Substitutions in a minibinder against a bacterial methylated-DNA--protein-cysteine methyltransferase

The target methyltransferase: MYQASLDSPLGPVTVCSDGEAICQVSFDQSGATGKTSCTVLDRALEQLEAYFQGRLQQFDLPLRPRGTAFQQQVWQQLNTIGFGKLASYGDIARAIQNPKGVRAVGMANSRNPLGIIIPCHRVIGSNGTLTGYAGGLDKKVWLLRHEGSWQK

The starting minibinder, 65 residues long: MPSYRPGEKLPPREARRLVKIMRRRIRRIKNGAARQLLRHMLRFFKKHPRARFLRRIFLDIARNQ

This is the structural model for those sequences.
């Protein structure tokens, strides 16, 4: 496992890779030790820095988020939400052909192990409200304002 | 403030001056979580002194006064 941290407008961002794909992005430095690198980790750090600088809108990285089959289904669907676009939890539930599973989608969304790269911050309540986000709602608001999809 | 395009880098002397101003204003913010987020944003601006971050930092400071 390879691991490195990036200083960002949201504070430290730690990225983990198995050498072939990105496995985790977190706002928590707990357990972070020396920096190690591999090609895919270096690409991720470069793309995240470009994203925060406003130079990159779409990530191009191999991803390996770990989770249940249902969680994986939700996370794959999140990747269809473009920069500056929003979707509701209901939109995601319908897209994965589980329209009654809105609450379960919300829980899977909050468990996203690849924050920022898999855009769970782009999912909001159907009435336009913000609900949970890994790392806190202040980070979700920041990301949405950064993307131009939130004016409040 | 001079008109800059969002991706435009500020001249180093102006960026340093603005960092000092923003740091003083951030120090006065009572909300600890907001203050800490703004400190991270300022650190990022020091490394990448682009106008979009300048605008964002001043907006966020105003929101927390």
């Amino acid at each position: 496992m390879y691991q490195a941290s990036l200083d960002s407008p949201l504070g430290p961002v730690t990225v983990c890779s198995d050498g072939e794909a990105i496995c985790q992005v977190s706002f928590d430095q707990s357990g972070a030790t020396g920096k190690t690198s591999c090609t895919v980790l270096d690409r991720a750090l470069e793309q995240l820095e470009a994203y925060f600088q406003g130079r990159l809108q779409q990530f191009d990285l191999p991803l390996r988020p770990r989770g249940t089959a249902f969680q994986q289904q939700v996370w794959q669907q999140l990747n269809t939400i473009g920069f500056g676009k929003l979707a509701s939890y209901g939109d995601i539930a319908r897209a994965i052909q589980n329209p009654k599973g809105v609450r379960a989608v919300g829980m899977a969304n909050s468990r996203n192990p690849l924050g920022i790269i898999i855009p769970c911050h782009r999912v909001i309540g159907s009435n336009g409200t913000l609900t949970g986000y890994a790392g806190g709602l202040d980070k979700k608001v920041w990301l949405l304002r950064h993307e131009g999809s939130w004016q409040k | 403030m001079p008109s800059y395009r969002p991706g435009e880098k500020l001249p180093p002397r102006e960026a340093r001056r603005l960092v000092k101003i923003m740091r003083r204003r951030i120090r006065r913010i009572k909300n600890g979580a907001a203050r800490q987020l703004l400190r991270h944003m300022l650190r990022f601006f020091k490394k990448h002194p682009r106008a979009r971050f300048l605008r964002r930092i001043f907006l966020d400071i105003a929101r927390n006064q």

The site combines the target's stretch from Asp7 to Pro12, mostly loop, with two largely helical patches, Glu49 to Gly54 and Asp138 to His146. The binder lays its second helix along the loop, reaches target Gln53 with the turn that follows, and runs its third helix past target Arg145. All structures and effects described here come from structure prediction, with no binding measured. Each variant is compared with the parent sequence, meaning the best design up to that point.

1. Glutamine in place of Met41 makes for a better predicted binder. Both side chains sit on the second helix against target Pro9 and Trp142, but the amide also hydrogen bonds to the tryptophan. Adding a polar partner while keeping a similar reach probably explains the gain. Gln41 is carried forward.

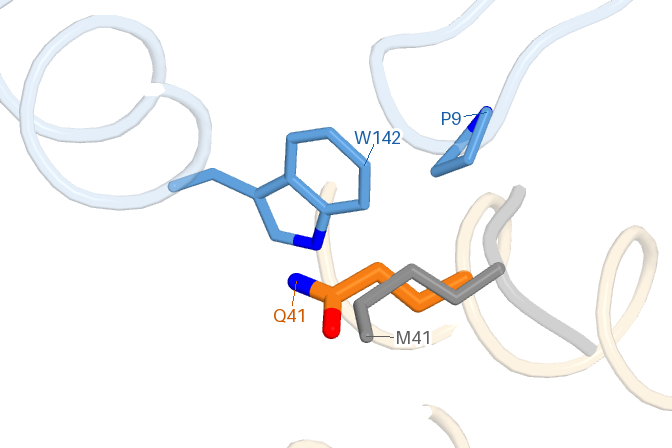
Glutamine (orange) in place of binder Met41 (gray), with target Pro9 and Trp142 in blue. Only one of the repeated predictions is pictured each time, with dashes for its possible hydrogen bonds; the discussion ignores those that don't recur across predictions.

2. With tyrosine in place of Phe53 and alanine in place of Arg63, predicted affinity decreases. Both are in the third helix. The tyrosine stays against target Gln53 and adds hydrogen bonds to the backbone of Phe52 and Gln53. The alanine removes a like charge near target Arg145, but gives up packing there and a hydrogen bond to the target's Lys152 backbone. This variant cannot separate the two effects, and neither substitution is kept.

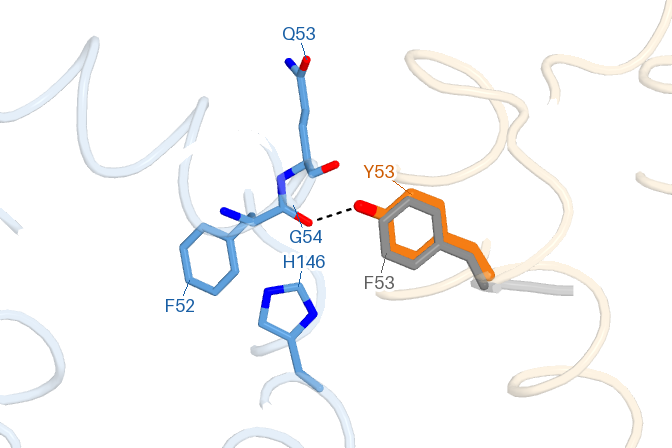
Tyrosine in place of binder Phe53, with target Phe52, Gln53, Gly54 and His146.

3. Leucines in place of both His40 and His48 are predicted to strongly disfavor complex formation. In the parent sequence, His40 rests on target Leu10 and Gly11, while His48, in the turn, touches and hydrogen bonds to target Gln53. Leucine cannot make that bond, but the variant has no reliable placement on the target, and either change could be responsible. Both histidines stay.

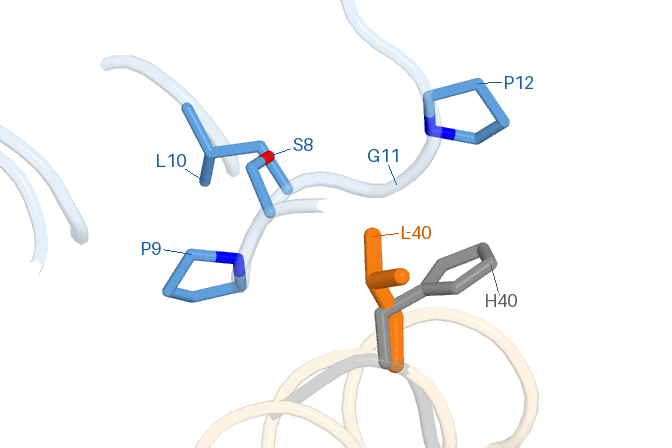
Leucine in place of binder His40, overlaid on the parent's pose beside target Ser8 to Pro12.

4. Tyrosine in place of Arg56 makes for a much better binder in the model. The arginine, on the third helix, lies against target Arg145 and hydrogen bonds to its backbone; tyrosine keeps only the packing. Binder His40 also loses touch with target Leu10, and binder Phe44 with target Ser8. A neutral ring plausibly suits the target's arginine so much better than another positive charge that these losses matter little. Tyr56 joins the parent sequence.

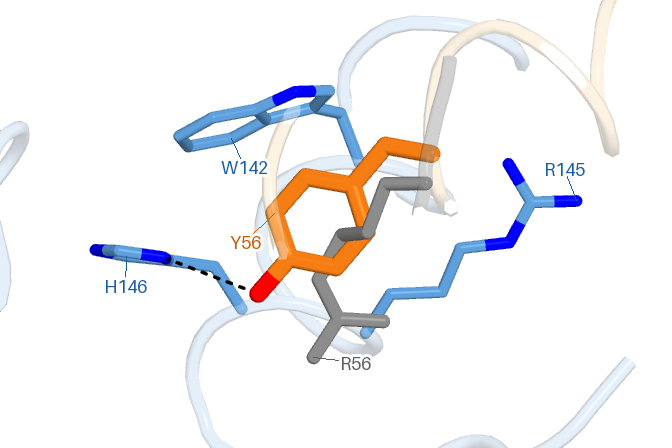
Tyrosine in place of binder Arg56, with target Trp142, Arg145 and His146.

5. With isoleucine in place of Phe44, computed affinity falls sharply. The phenyl ring reaches from the second helix to target Pro9, Phe52 and Gln53, bridging two parts of the site. With isoleucine the model finds no convincing arrangement, perhaps because a shorter, branched side chain cannot span that space. Phe44 is retained.

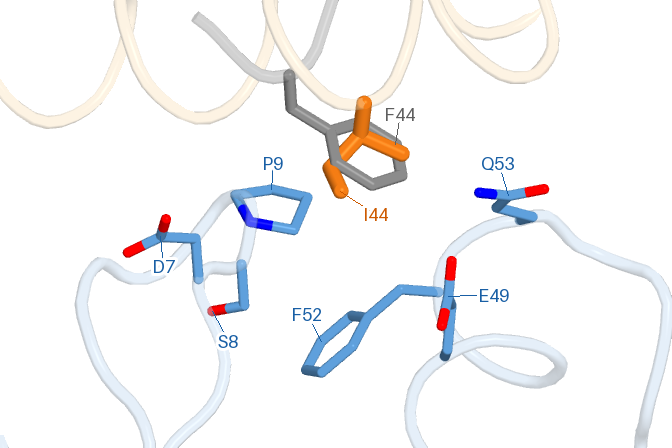
Isoleucine in place of binder Phe44, with target residues including Pro9, Phe52 and Gln53.

6. Asparagine in place of His40 is predicted to disfavor the complex. It touches target Gly11 as the histidine does, while binder Phe44 regains target Ser8 and binder Tyr56 gains a hydrogen bond to target Gln151. These contacts do not explain the decline, though the ring may cover the loop better than a small amide. The parent sequence stands.

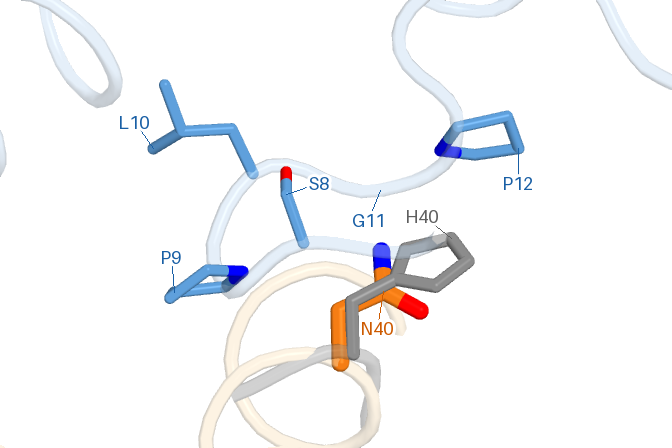
Asparagine in place of binder His40, with target Ser8 to Pro12.

7. Lysine in place of Tyr56 gives a worse predicted binder. The ring's packing on target Arg145 disappears, the lysine finds no lasting partner, and the binder shifts. Its Phe44 and His48 pick up contacts around target Glu49, but its Leu37 leaves target Asp138, its Phe53 leaves target Gln53, and its Asp60 loses a salt bridge to target Arg145. As with arginine, a positive charge seems ill suited here, and Tyr56 stays.

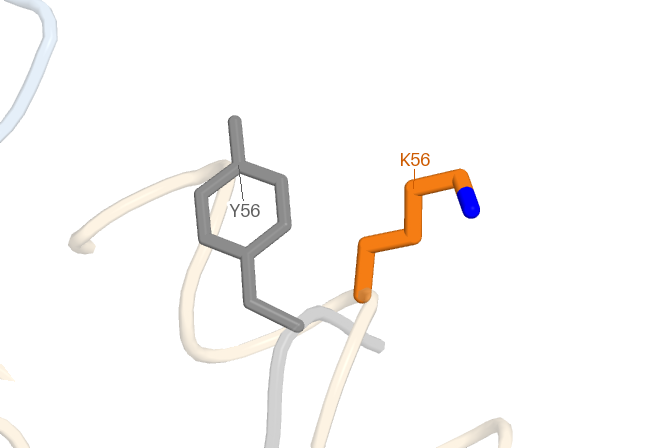
Lysine in place of binder Tyr56, with the parent superimposed on the variant's pose.

8. With lysine in place of Ala34 and glutamate in place of Phe58, modelled affinity increases. Ala34, on the second helix, has no consistent contact, whereas lysine reaches target Asp138 to form a salt bridge. Position 58, on the third helix, engages the target in neither form, and binder Arg63 now meets target Val141. The salt bridge is an attractive explanation, but the substitutions are not tested separately. Both are carried forward.

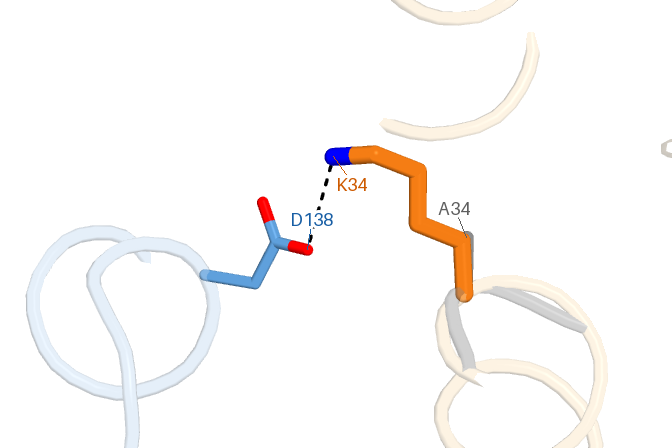
Lysine in place of binder Ala34, with target Asp138.

9. Proline in place of Tyr56 strongly disfavors complex formation in the prediction. By now the tyrosine lies against target Trp142, Arg145 and His146 and hydrogen bonds to that histidine. Proline has neither the aromatic ring nor the hydroxyl and probably distorts the third helix as well. No trustworthy pose emerges, and the variant is set aside.

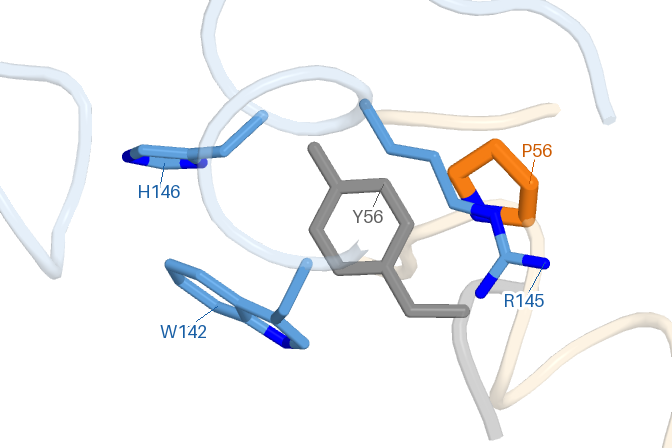
Proline in place of binder Tyr56, overlaid on the parent's pose with target Trp142, Arg145 and His146.

10. Threonine in place of His40 makes for a much worse computed binder. The side chain's contact moves from target Gly11 to Pro9, binder Leu37 comes away from target Asp138, and binder His48 loses a hydrogen bond to target Glu49. A short, beta-branched residue may change how the whole second helix sits on the loop. His40 remains.

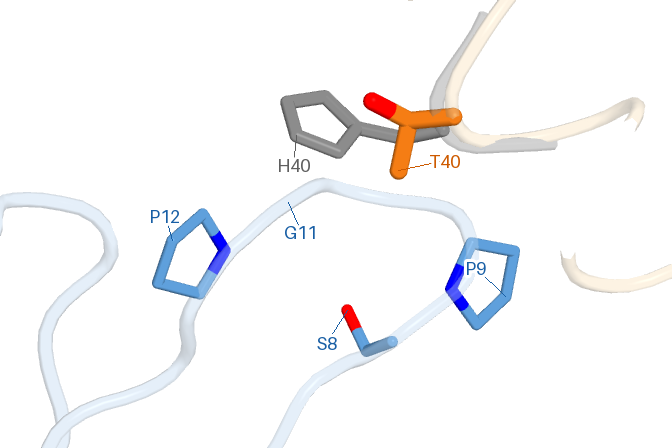
Threonine in place of binder His40, with target Ser8, Pro9, Gly11 and Pro12.

11. With isoleucines in place of both Leu37 and Phe44, predicted affinity drops steeply. In the parent sequence, Leu37 touches target Leu10 and Asp138, and Phe44 covers target Pro9, Phe52 and Gln53; the variant cannot be positioned with any certainty. Isoleucine at 44 is already very damaging alone in variant 5, so this says little about position 37. Neither is adopted.

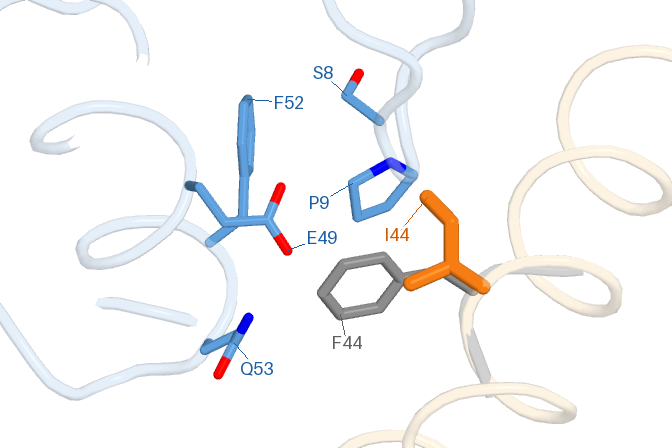
Isoleucine in place of binder Phe44, overlaid on the parent's pose with target Ser8, Pro9, Glu49, Phe52 and Gln53.

12. Phenylalanine in place of Asn64 is predicted to favor complex formation. The asparagine, at the end of the third helix, has no stable partner on the target. The ring reaches target Asp138, and binder His40 recovers its contact with target Leu10. The larger side chain presumably buries more surface at the edge of the site. Phe64 enters the parent sequence.

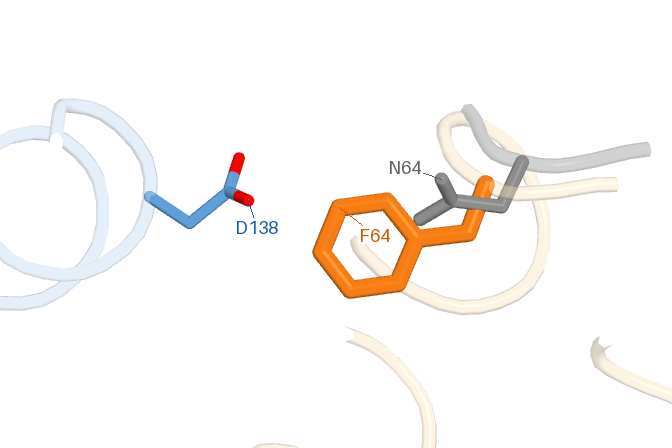
Phenylalanine in place of binder Asn64, with target Asp138.

13. Tyrosine in place of Phe53, this time alone, leaves predicted binding essentially unchanged. It trades packing on target Gln53 for Trp142 and hydrogen bonds to the backbone of target Phe52 and Gln53. Bonds from binder His48 to target Glu49 and from binder Tyr56 to target His146 are lost, which may cancel the gain. This points toward the removal of Arg63 as the liability in variant 2, although the parent sequence differs. Phe53 stays.

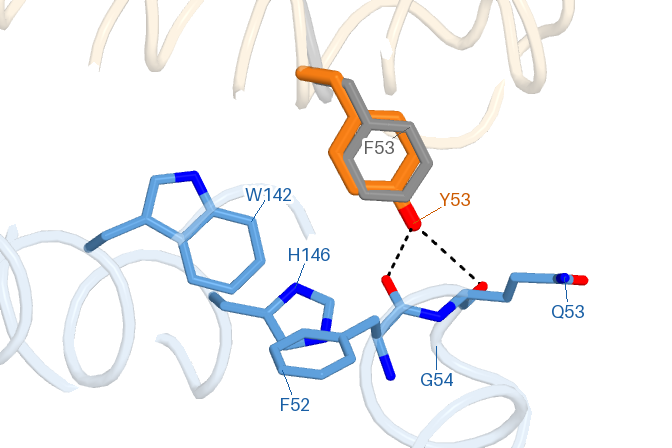
Tyrosine in place of binder Phe53, with target Phe52 to Gly54, Trp142 and His146.

14. With methionine in place of Leu59, computed affinity is about maintained. Either side chain leans from the third helix onto target Arg145, so one hydrophobic residue appears to stand in for another of similar size. The parent sequence keeps its leucine.

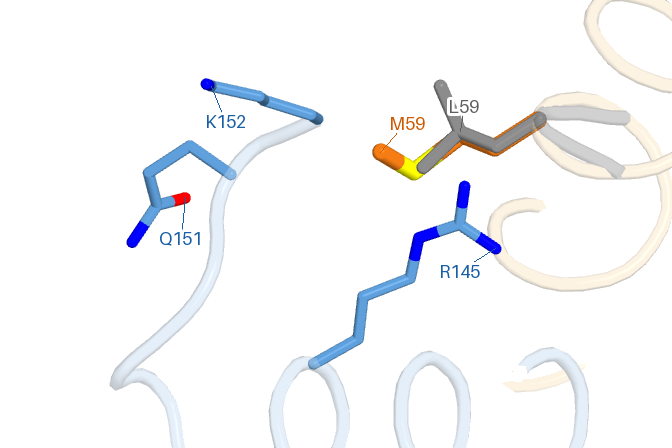
Methionine in place of binder Leu59, with target Arg145, Gln151 and Lys152.

15. Alanine in place of Leu59 seems to leave modelled complex formation unaffected. Even a methyl group still touches target Arg145, suggesting that the rest of the leucine contributes little. The substitution is not carried forward.

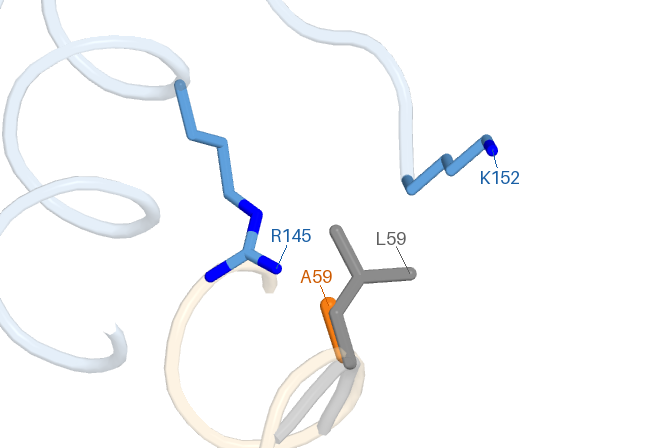
Alanine in place of binder Leu59, with target Arg145 and Lys152.

16. Phenylalanine in place of Leu37 makes for a binder of much the same predicted strength. The ring keeps the contacts with target Leu10 and Asp138 and adds Lys139. Binder Gln41 regains its hydrogen bond to target Trp142, which the current parent sequence lacks, but binder His40 slips off target Leu10. The extra bulk apparently fits without net benefit, so Leu37 remains.

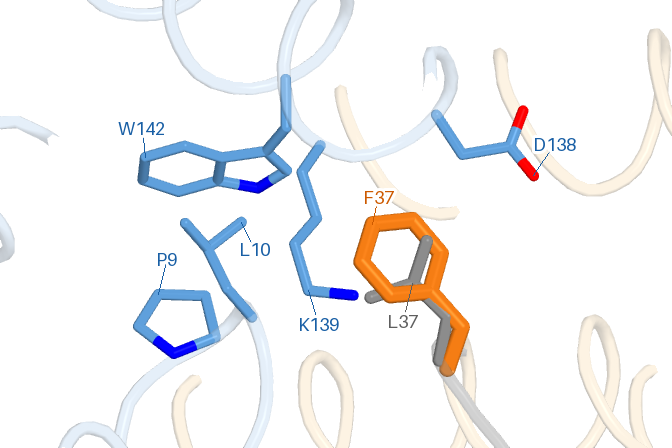
Phenylalanine in place of binder Leu37, with target Pro9, Leu10, Asp138, Lys139 and Trp142.

17. With asparagine in place of Gln41, expected affinity decreases greatly. Glutamine lies against target Pro9 and Trp142, while the same amide on a chain one carbon shorter yields no dependable model of the complex. Since methionine also reaches both residues, length looks like the first requirement and polarity a refinement. Gln41 is retained.

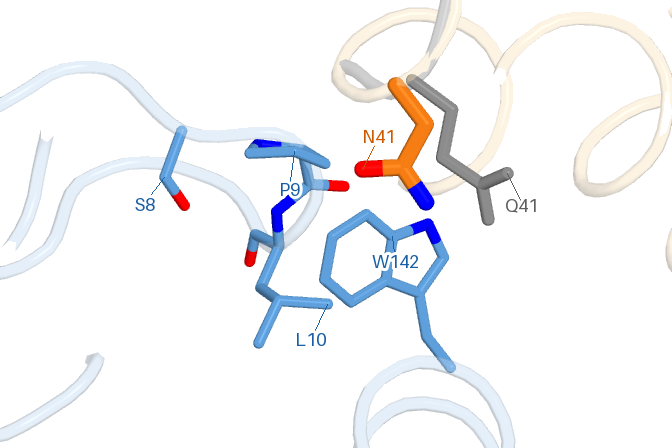
Asparagine in place of binder Gln41, overlaid on the parent's pose with target Ser8, Pro9, Leu10 and Trp142.

18. Aspartate in place of Leu59 is predicted to leave complex formation about as it is. Packing against target Arg145 gives way to a salt bridge. The cost of desolvating the carboxylate may offset the attraction, and binder Asp60 already pairs with that arginine. The parent sequence is unchanged.

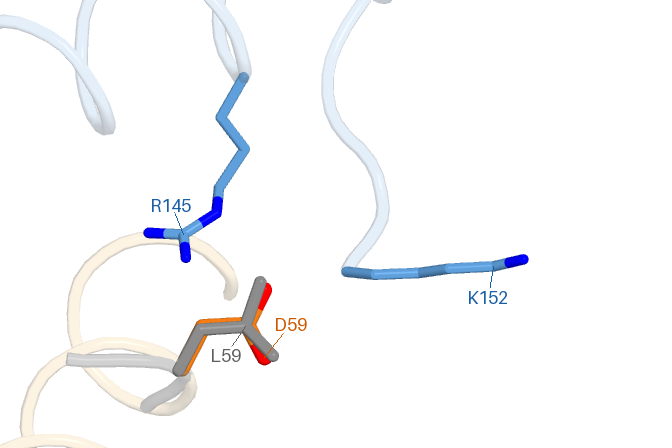
Aspartate in place of binder Leu59, with target Arg145 and Lys152.

The best design of the series is variant 12: MPSYRPGEKLPPREARRLVKIMRRRIRRIKNGAKRQLLRHQLRFFKKHPRARFLRYIELDIARFQ

It differs from the start by Lys34, Gln41, Tyr56, Glu58 and Phe64, and is predicted to bind far better, with a confidently modelled interface.

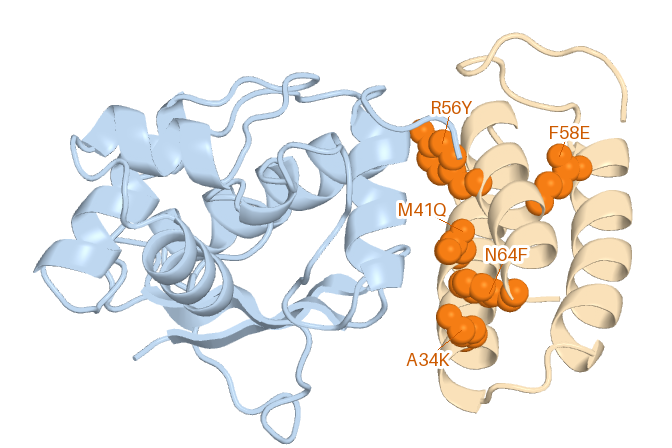
The final complex, with the target in pale blue, the binder in pale orange and the side chains that differ from the start as orange spheres.

The predictions favor a binder whose interface rests on positions 40, 41, 44 and 56. They prefer histidine at 40 over target Leu10 and Gly11, a side chain with glutamine's reach and polarity at 41 against target Pro9 and Trp142, and phenylalanine at 44 spanning target Pro9, Phe52 and Gln53. At 56 they prefer tyrosine, a neutral aromatic against target Trp142, Arg145 and His146.

Around this core, they favor surrounding target Asp138 with binder Phe64, leucine or phenylalanine at 37, and possibly Lys34 and Arg63. Those last two, like binder His48 beside target Glu49 and Gln53, are tested only in paired substitutions. Position 53 accepts phenylalanine or tyrosine, and position 59 tolerates hydrophobic, small or acidic side chains. The changes to avoid, according to the model, are positive charge or proline at 56, a shorter amide at 41, asparagine or threonine at 40, and isoleucine in place of the ring at 44.